The target is the recombinase RecB from Ignisphaera, and the sequence shown may be one domain of it.

Target sequence: MIEGCSELKVYLVAYAPTSPQRLVDLAKVAYSINIVKGFVVIKPIGVAAQVGVPEAFRIAYKLGKSFLVLSHINELKELLNIDNIVFIVQSLKEADDISKLMHRIENSVAVVVQAGETPFSKEDLSNGYIARIEEFDDKLSPNAIAEATASLLKIYSYLQMCGKPHQGSSGIN

Starting binder, a 63-residue minibinder: MDFEEFYEAFMEAAQFLREDKDYESAKDLILFFLKYIDKNDLIPGENKERFDREREELERLLR

Both the structures and the outcomes described here are computed: each effect on binding is read from a computational interface score, and none has been measured in an experiment.

The first candidate carries the edit E12D, made on the starting design. It is predicted to be neutral, so the starting design remains the running best. Position 12 lies in the binder's first helix, where E12 makes only a slight contact with the target's S32. D12 is shorter by one carbon, carries the same negative charge, and keeps no lasting contact with the target. Since E12 was contributing so little, there was probably not much to lose.

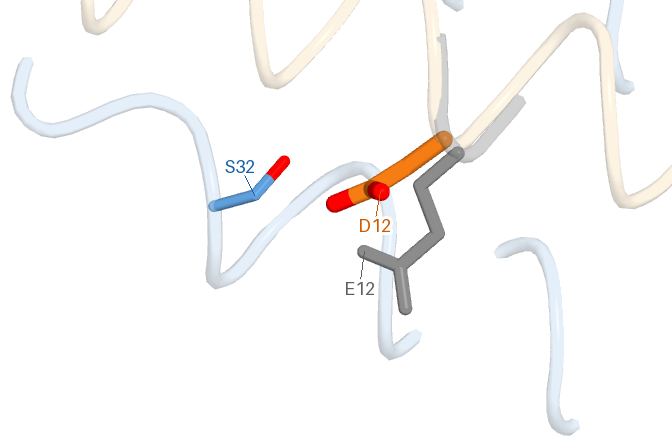
Close-up of E12D, with the old side chain in gray, the new one in orange and the target's S32 in blue. Each close-up shows one of several predicted models, with close polar atoms joined by dashes; the text follows the consensus of the predictions, so the two can differ.

The same position is edited again in the next candidate, this time as E12L. This edit is predicted to be beneficial, and it is carried forward into the running best. The acid's faint touch on the target's S32 gives way to a leucine that rests against the target's K28. Lysine has a charged tip, but the chain leading to it is mostly carbon, and a nonpolar side chain can pack against that part. A likely reading is that position 12 gains more from nonpolar bulk than from a negative charge, which fits the neutral result for D12 as well.

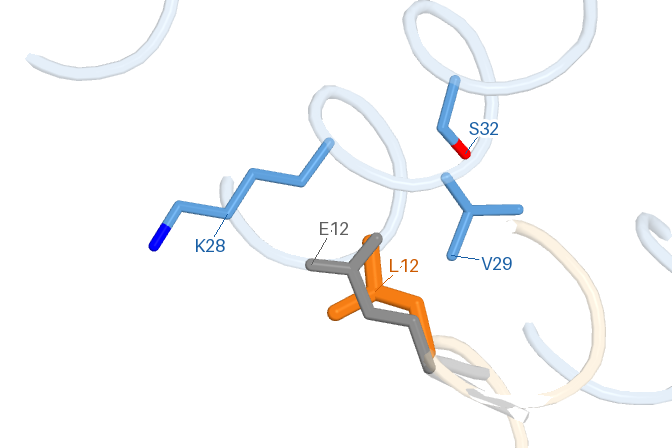
Close-up of E12L, showing the target's K28, V29 and S32.

D28A moves to the binder's second helix. The edit is predicted to be advantageous, and A28 joins L12 in the running best. Before the edit, D28 sits against the target's L140. Afterwards, A28 touches both L140 and F136 of the target. Nearby binder residues shift too: E24 now packs on the target's L140, while the side chains of S25 and K35 form hydrogen bonds to the backbone of the target's N143 and E135. The simplest inference is that a charged acid is poorly matched to nonpolar neighbors such as L140 and F136, and that a small nonpolar side chain suits them better.

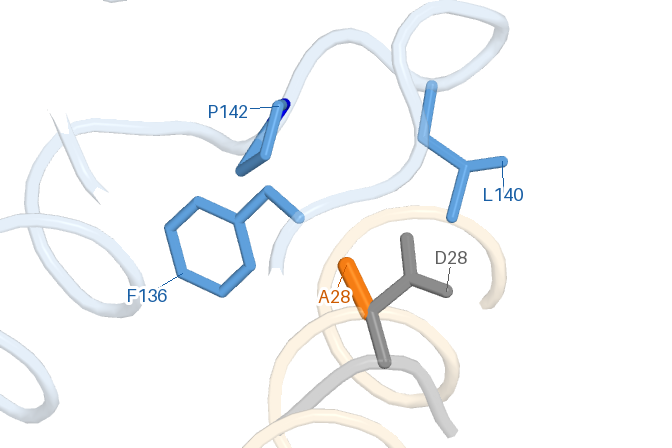
Close-up of D28A, showing the target's F136, L140 and P142.

F32D also falls in the second helix, and it is predicted to be strongly deleterious. The edit is dropped. In the running best, F32 is surrounded by the target's I133, E135, F136, A150 and K154, one of the broadest sets of contacts any binder residue makes. With D32 in its place, the model no longer settles on a reliable way for the binder to sit on the target, so there are no new contacts worth interpreting. The probable cause is polarity: a large aromatic ring that fills a mostly nonpolar site has been replaced by a small charged group that cannot do the same job.

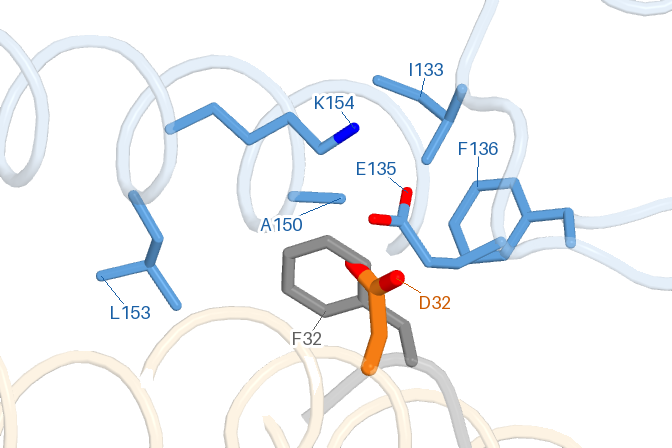
Close-up of F32D, with the variant laid onto the earlier design's pose and the target's I133, E135, F136, A150, L153 and K154 shown.

K35P comes one helical turn further along, and it too is inferior by a wide margin according to the score. The running best is unchanged. K35 packs on the target's E135 and its side chain hydrogen-bonds to that residue's backbone; P35 has no lasting contact with the target. Other contacts rearrange as well. The binder's Y36 loses its hydrogen bond to the target's S157 and its packing on K154, though L17 and D20 pick up contacts with N143. Proline is a poor fit in the middle of a helix, because its ring restricts the backbone and leaves it without the usual hydrogen bond donor. Damage to the helix is therefore a plausible cause, but this one candidate cannot separate it from the loss of the lysine.

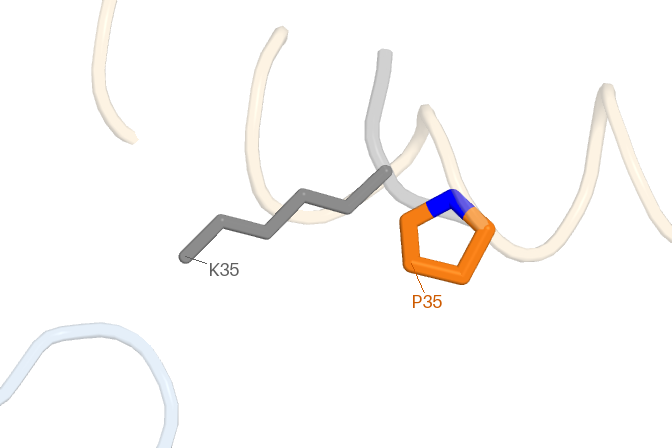
Close-up of K35P, with the old binder laid onto the new pose and no target residue close enough to be drawn.

K35Q helps to separate the two. It is predicted to be tolerated, scoring about level with the running best, which stays as it is. Q35 also loses the contacts with the target's E135, just as P35 did. Elsewhere, E24 and A28 let go of the target's L140, and K39 loses its salt bridge with E134, while L17 gains packing on N143. Because glutamine gives up the same lysine contacts at little predicted cost, those contacts are unlikely to explain the heavy penalty for proline. The helix-breaking character of proline becomes the better inference.

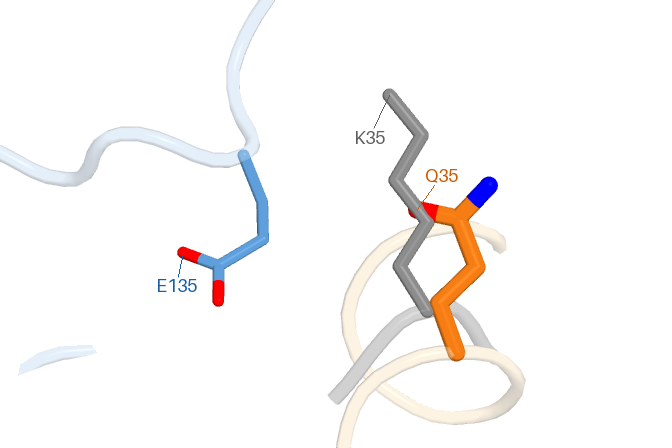
Close-up of K35Q, showing the target's E135.

L29H replaces a leucine on the second helix with histidine. The edit is predicted to be deleterious and is not kept. L29 packs on the target's A146 and T149, whereas H29 holds on to T149 alone. The binder's F3 and F6 gain some packing on the target, but E24 and A28 lose contact with L140, and K35 loses its hydrogen bond to the backbone of E135. Histidine is more polar than leucine, which probably makes it a weaker partner for a nonpolar residue such as A146.

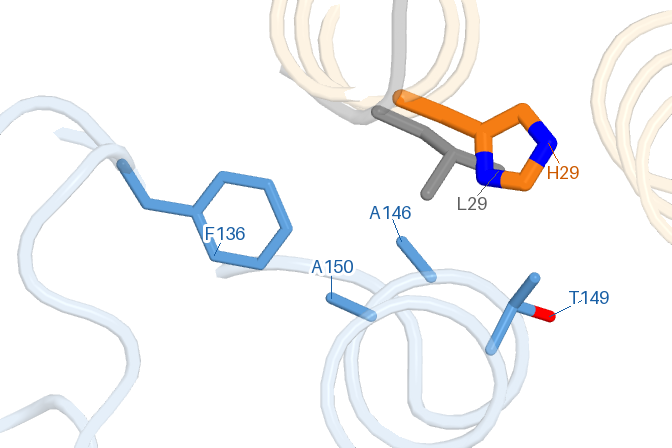
Close-up of L29H, showing the target's F136, A146, T149 and A150.

F6Q removes an aromatic ring from the first helix. It is predicted to be neutral, and F6 stays in the running best. One might expect a larger effect, since F6 packs on the target's L153 and Y156. Q6, however, still reaches both. Around it, the binder's Y36 trades its hydrogen bond with the target's S157 for one to the backbone of L153, and L17 loses its contact with A146. It seems that the length of the side chain is enough to keep these contacts, and that an aromatic ring is not strictly needed here.

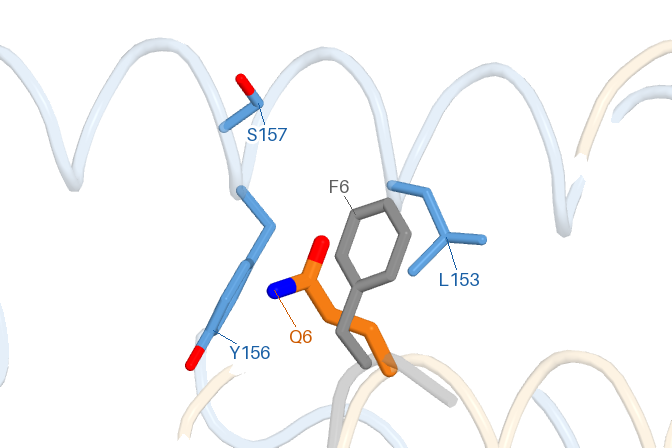
Close-up of F6Q, showing the target's L153, Y156 and S157.

A9V adds a little bulk to the first helix, and it is superior to the running best by the score. V9 is carried forward along with L12 and A28. A9 touches only the target's I33, while V9 reaches S32, I33 and L153. Not every change is favorable: D20 loses its salt bridge with the target's R22 and ends up near D25, which has the same charge, and K35 loses its hydrogen bond to the backbone of E135. The binder's E5 does gain packing on Y156. Overall, the larger nonpolar side chain appears to fill space that alanine left open beside I33 and L153.

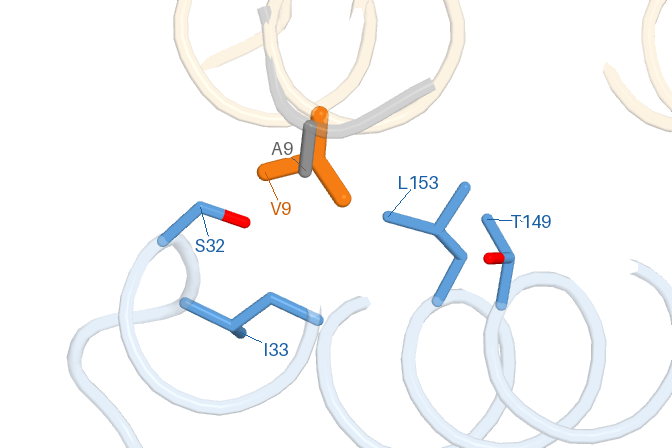
Close-up of A9V, showing the target's S32, I33, T149 and L153.

A28F returns to a position already edited once, now testing a large aromatic side chain. It is predicted to be damaging, and A28 is retained. In the running best, A28 packs on the target's F136, L140 and P142. F28 keeps only F136. Its neighbor E24 also loses its contacts with S141, although D20 regains its salt bridge with R22 and moves out of its unfavorable placement near D25. Phenylalanine is nonpolar, so polarity is not the likely problem. Size is the better guess: the ring may be too large for the space that alanine occupies.

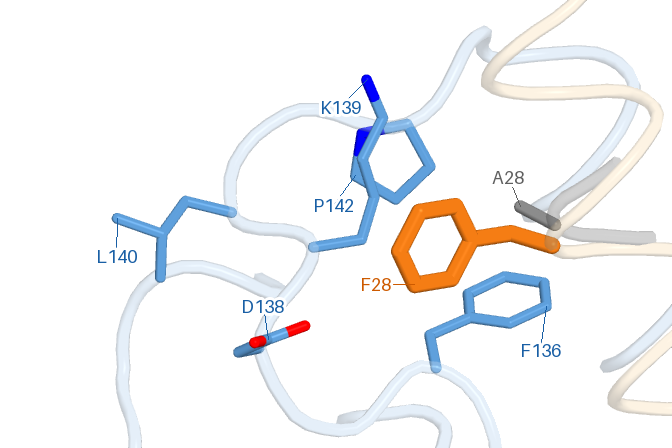
Close-up of A28F, showing the target's F136, D138, K139, L140 and P142.

D41G lies in the loop after the second helix. It is predicted to be deleterious, so D41 stays. Neither D41 nor G41 has a lasting contact with the target, which means the edited position itself offers no explanation. The visible losses are elsewhere in the binder: M1 no longer packs on the target's Y156 and Q160, and the side chain of E5 loses its hydrogen bond to the backbone of N34. How a loop edit leads to these changes is not something the contacts reveal.

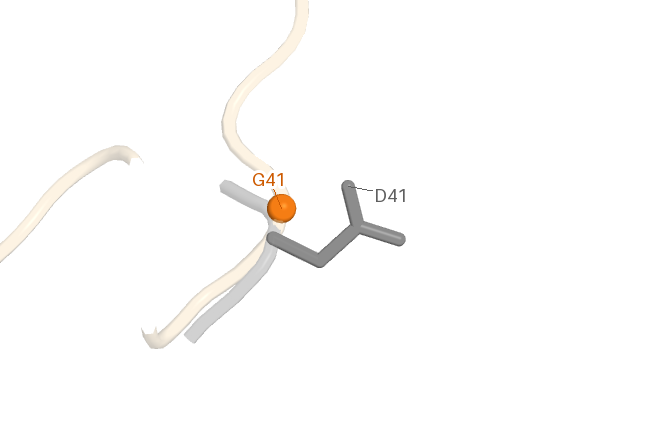
Close-up of D41G, with no target residue close enough to be drawn.

S25A sits near the start of the second helix. This edit is predicted to be tolerated, and the running best keeps its serine. The side chain of S25 hydrogen-bonds to the backbone of the target's N143 and also packs on that residue. A25 cannot form the hydrogen bond, but it still packs on N143 and adds contact with P142. The lost polar interaction may be roughly offset by the nonpolar one, leaving little overall change in the prediction.

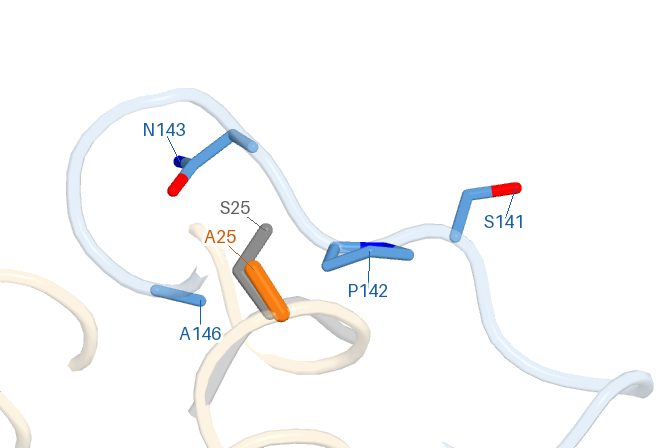
Close-up of S25A, showing the target's S141, P142, N143 and A146.

L42K exchanges a nonpolar loop residue for a positively charged one. It is predicted to be damaging, and L42 is kept. The leucine makes only light contact with the target's S157 and M161, and K42 makes no lasting contact at all. M1 also loses its packing on Y156 and Q160, and Y36 loses its packing on E135. A charged side chain is probably a poor substitute for leucine beside M161, though the shifts at M1 and Y36 may matter just as much.

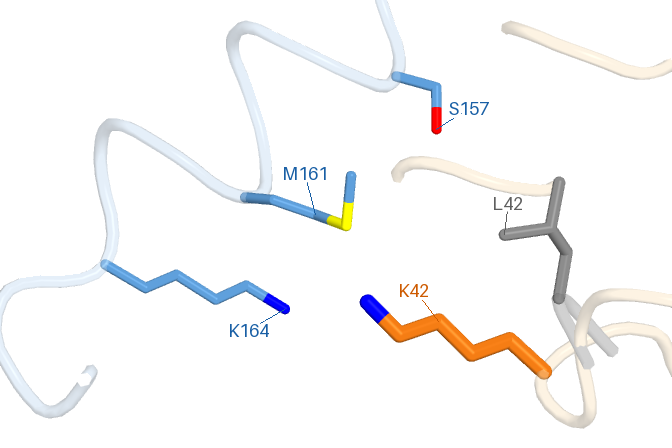
Close-up of L42K, showing the target's S157, M161 and K164.

A28I tries a side chain of intermediate size at position 28. It is predicted to be neutral, and A28 remains in the running best. I28 keeps the target's F136 and P142 but exchanges L140 for K139. Nearby, E24 loses contacts with L140 and S141, while K35 gains a salt bridge with D137 and a hydrogen bond to the backbone of E135. Read with the earlier edits here, this suggests that the site accepts nonpolar side chains up to a moderate size, with isoleucine adding no clear advantage over alanine.

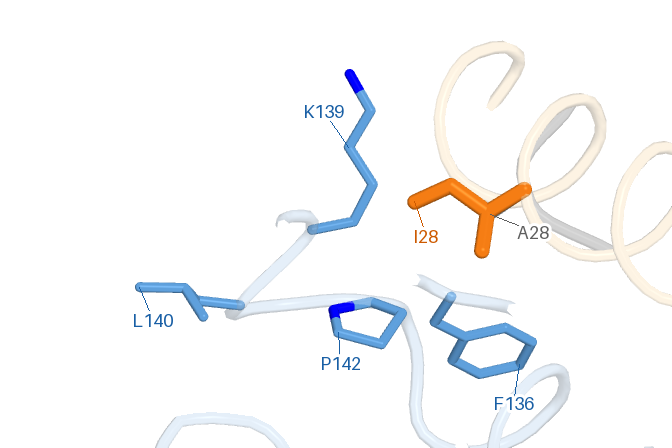
Close-up of A28I, showing the target's F136, K139, L140 and P142.

K39Y, near the end of the second helix, swaps a positive charge for an aromatic ring. By the score it is inferior to the running best, and the edit is set aside. K39 forms salt bridges with the target's E134 and E135; Y39 has no lasting contact with either. E5, on the other helix, also loses its packing on N34. Opposite charges attract, and tyrosine is uncharged under ordinary conditions, so the loss of that pairing with two acidic residues is a reasonable explanation.

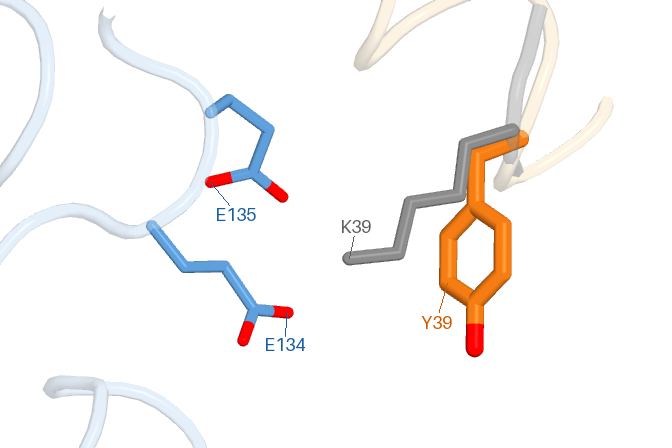
Close-up of K39Y, showing the target's E134 and E135.

D2P places a proline close to the start of the binder, in the loop before the first helix. It is predicted to be deleterious, and D2 stays. D2 only grazes the target's Y156 and Q160, and P2 loses even that. The more substantial loss is at E5, whose hydrogen bonds and packing with N34 all disappear. Proline's rigid ring may disturb the nearby backbone, but the contacts alone do not establish this.

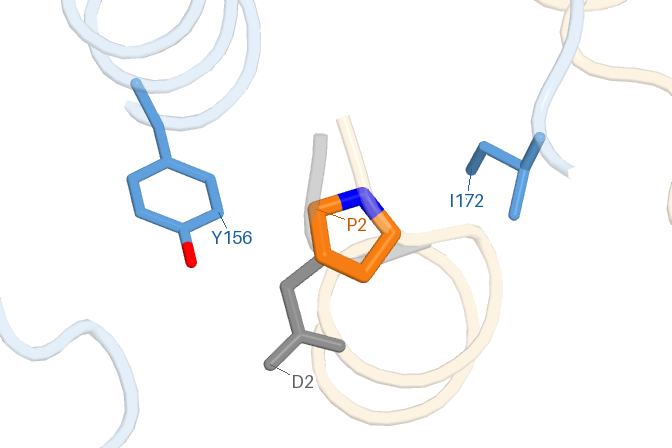
Close-up of D2P, showing the target's Y156 and I172.

The overall best design is therefore the one carrying A9V/E12L/D28A, and it is predicted to be far better than the starting design.

Final binder: MDFEEFYEVFMLAAQFLREDKDYESAKALILFFLKYIDKNDLIPGENKERFDREREELERLLR

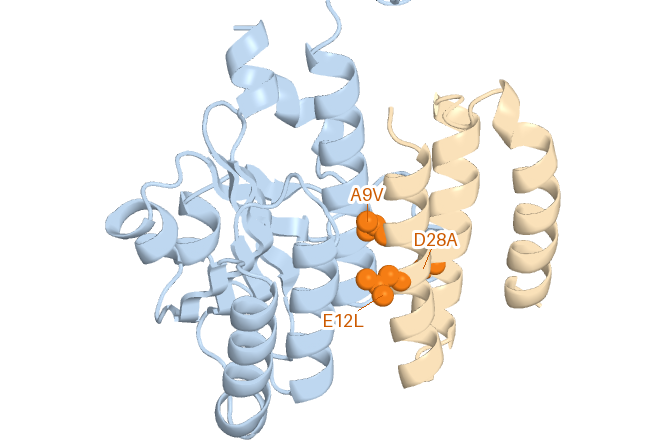
The whole final complex, with the target in pale blue, the binder in pale orange, and the side chains that differ from the start, V9, L12 and A28, as orange spheres.

Taken together, the predictions favor a binder that lays two helices against this surface and matches each position to its surroundings. On the first helix, position 9 favors a modest nonpolar side chain such as valine, which reaches the target's S32, I33 and L153. Position 12 favors leucine over either acid, while position 6 accepts glutamine as readily as phenylalanine.

On the second helix, F32 looks like the central anchor, set among I133, F136 and A150; an acid there is the clearest thing to avoid, although no other nonpolar residue was tried. Position 29 favors leucine over histidine against A146 and T149. Position 28 wants something nonpolar and not too large: alanine and isoleucine score alike, phenylalanine does worse, and aspartate was inferior to alanine when the two were compared.

Charge appears useful where the target is acidic. K39 faces E134 and E135, and replacing it with tyrosine is costly in the prediction. The lysine at position 35 is more expendable, since glutamine is tolerated, but proline in that helix is best avoided. The hydrogen bond from S25 also seems dispensable.

The ends and loops deserve care as well. D2P, D41G and L42K are all predicted to be harmful, even though the original residues touch the target lightly or not at all. In each case contacts are lost elsewhere, at M1, E5 or Y36, so a residue with few contacts of its own is not automatically free to change. Finally, F16, L17 and A13 also pack on the target but were never edited, so their importance remains an inference from the modelled structure.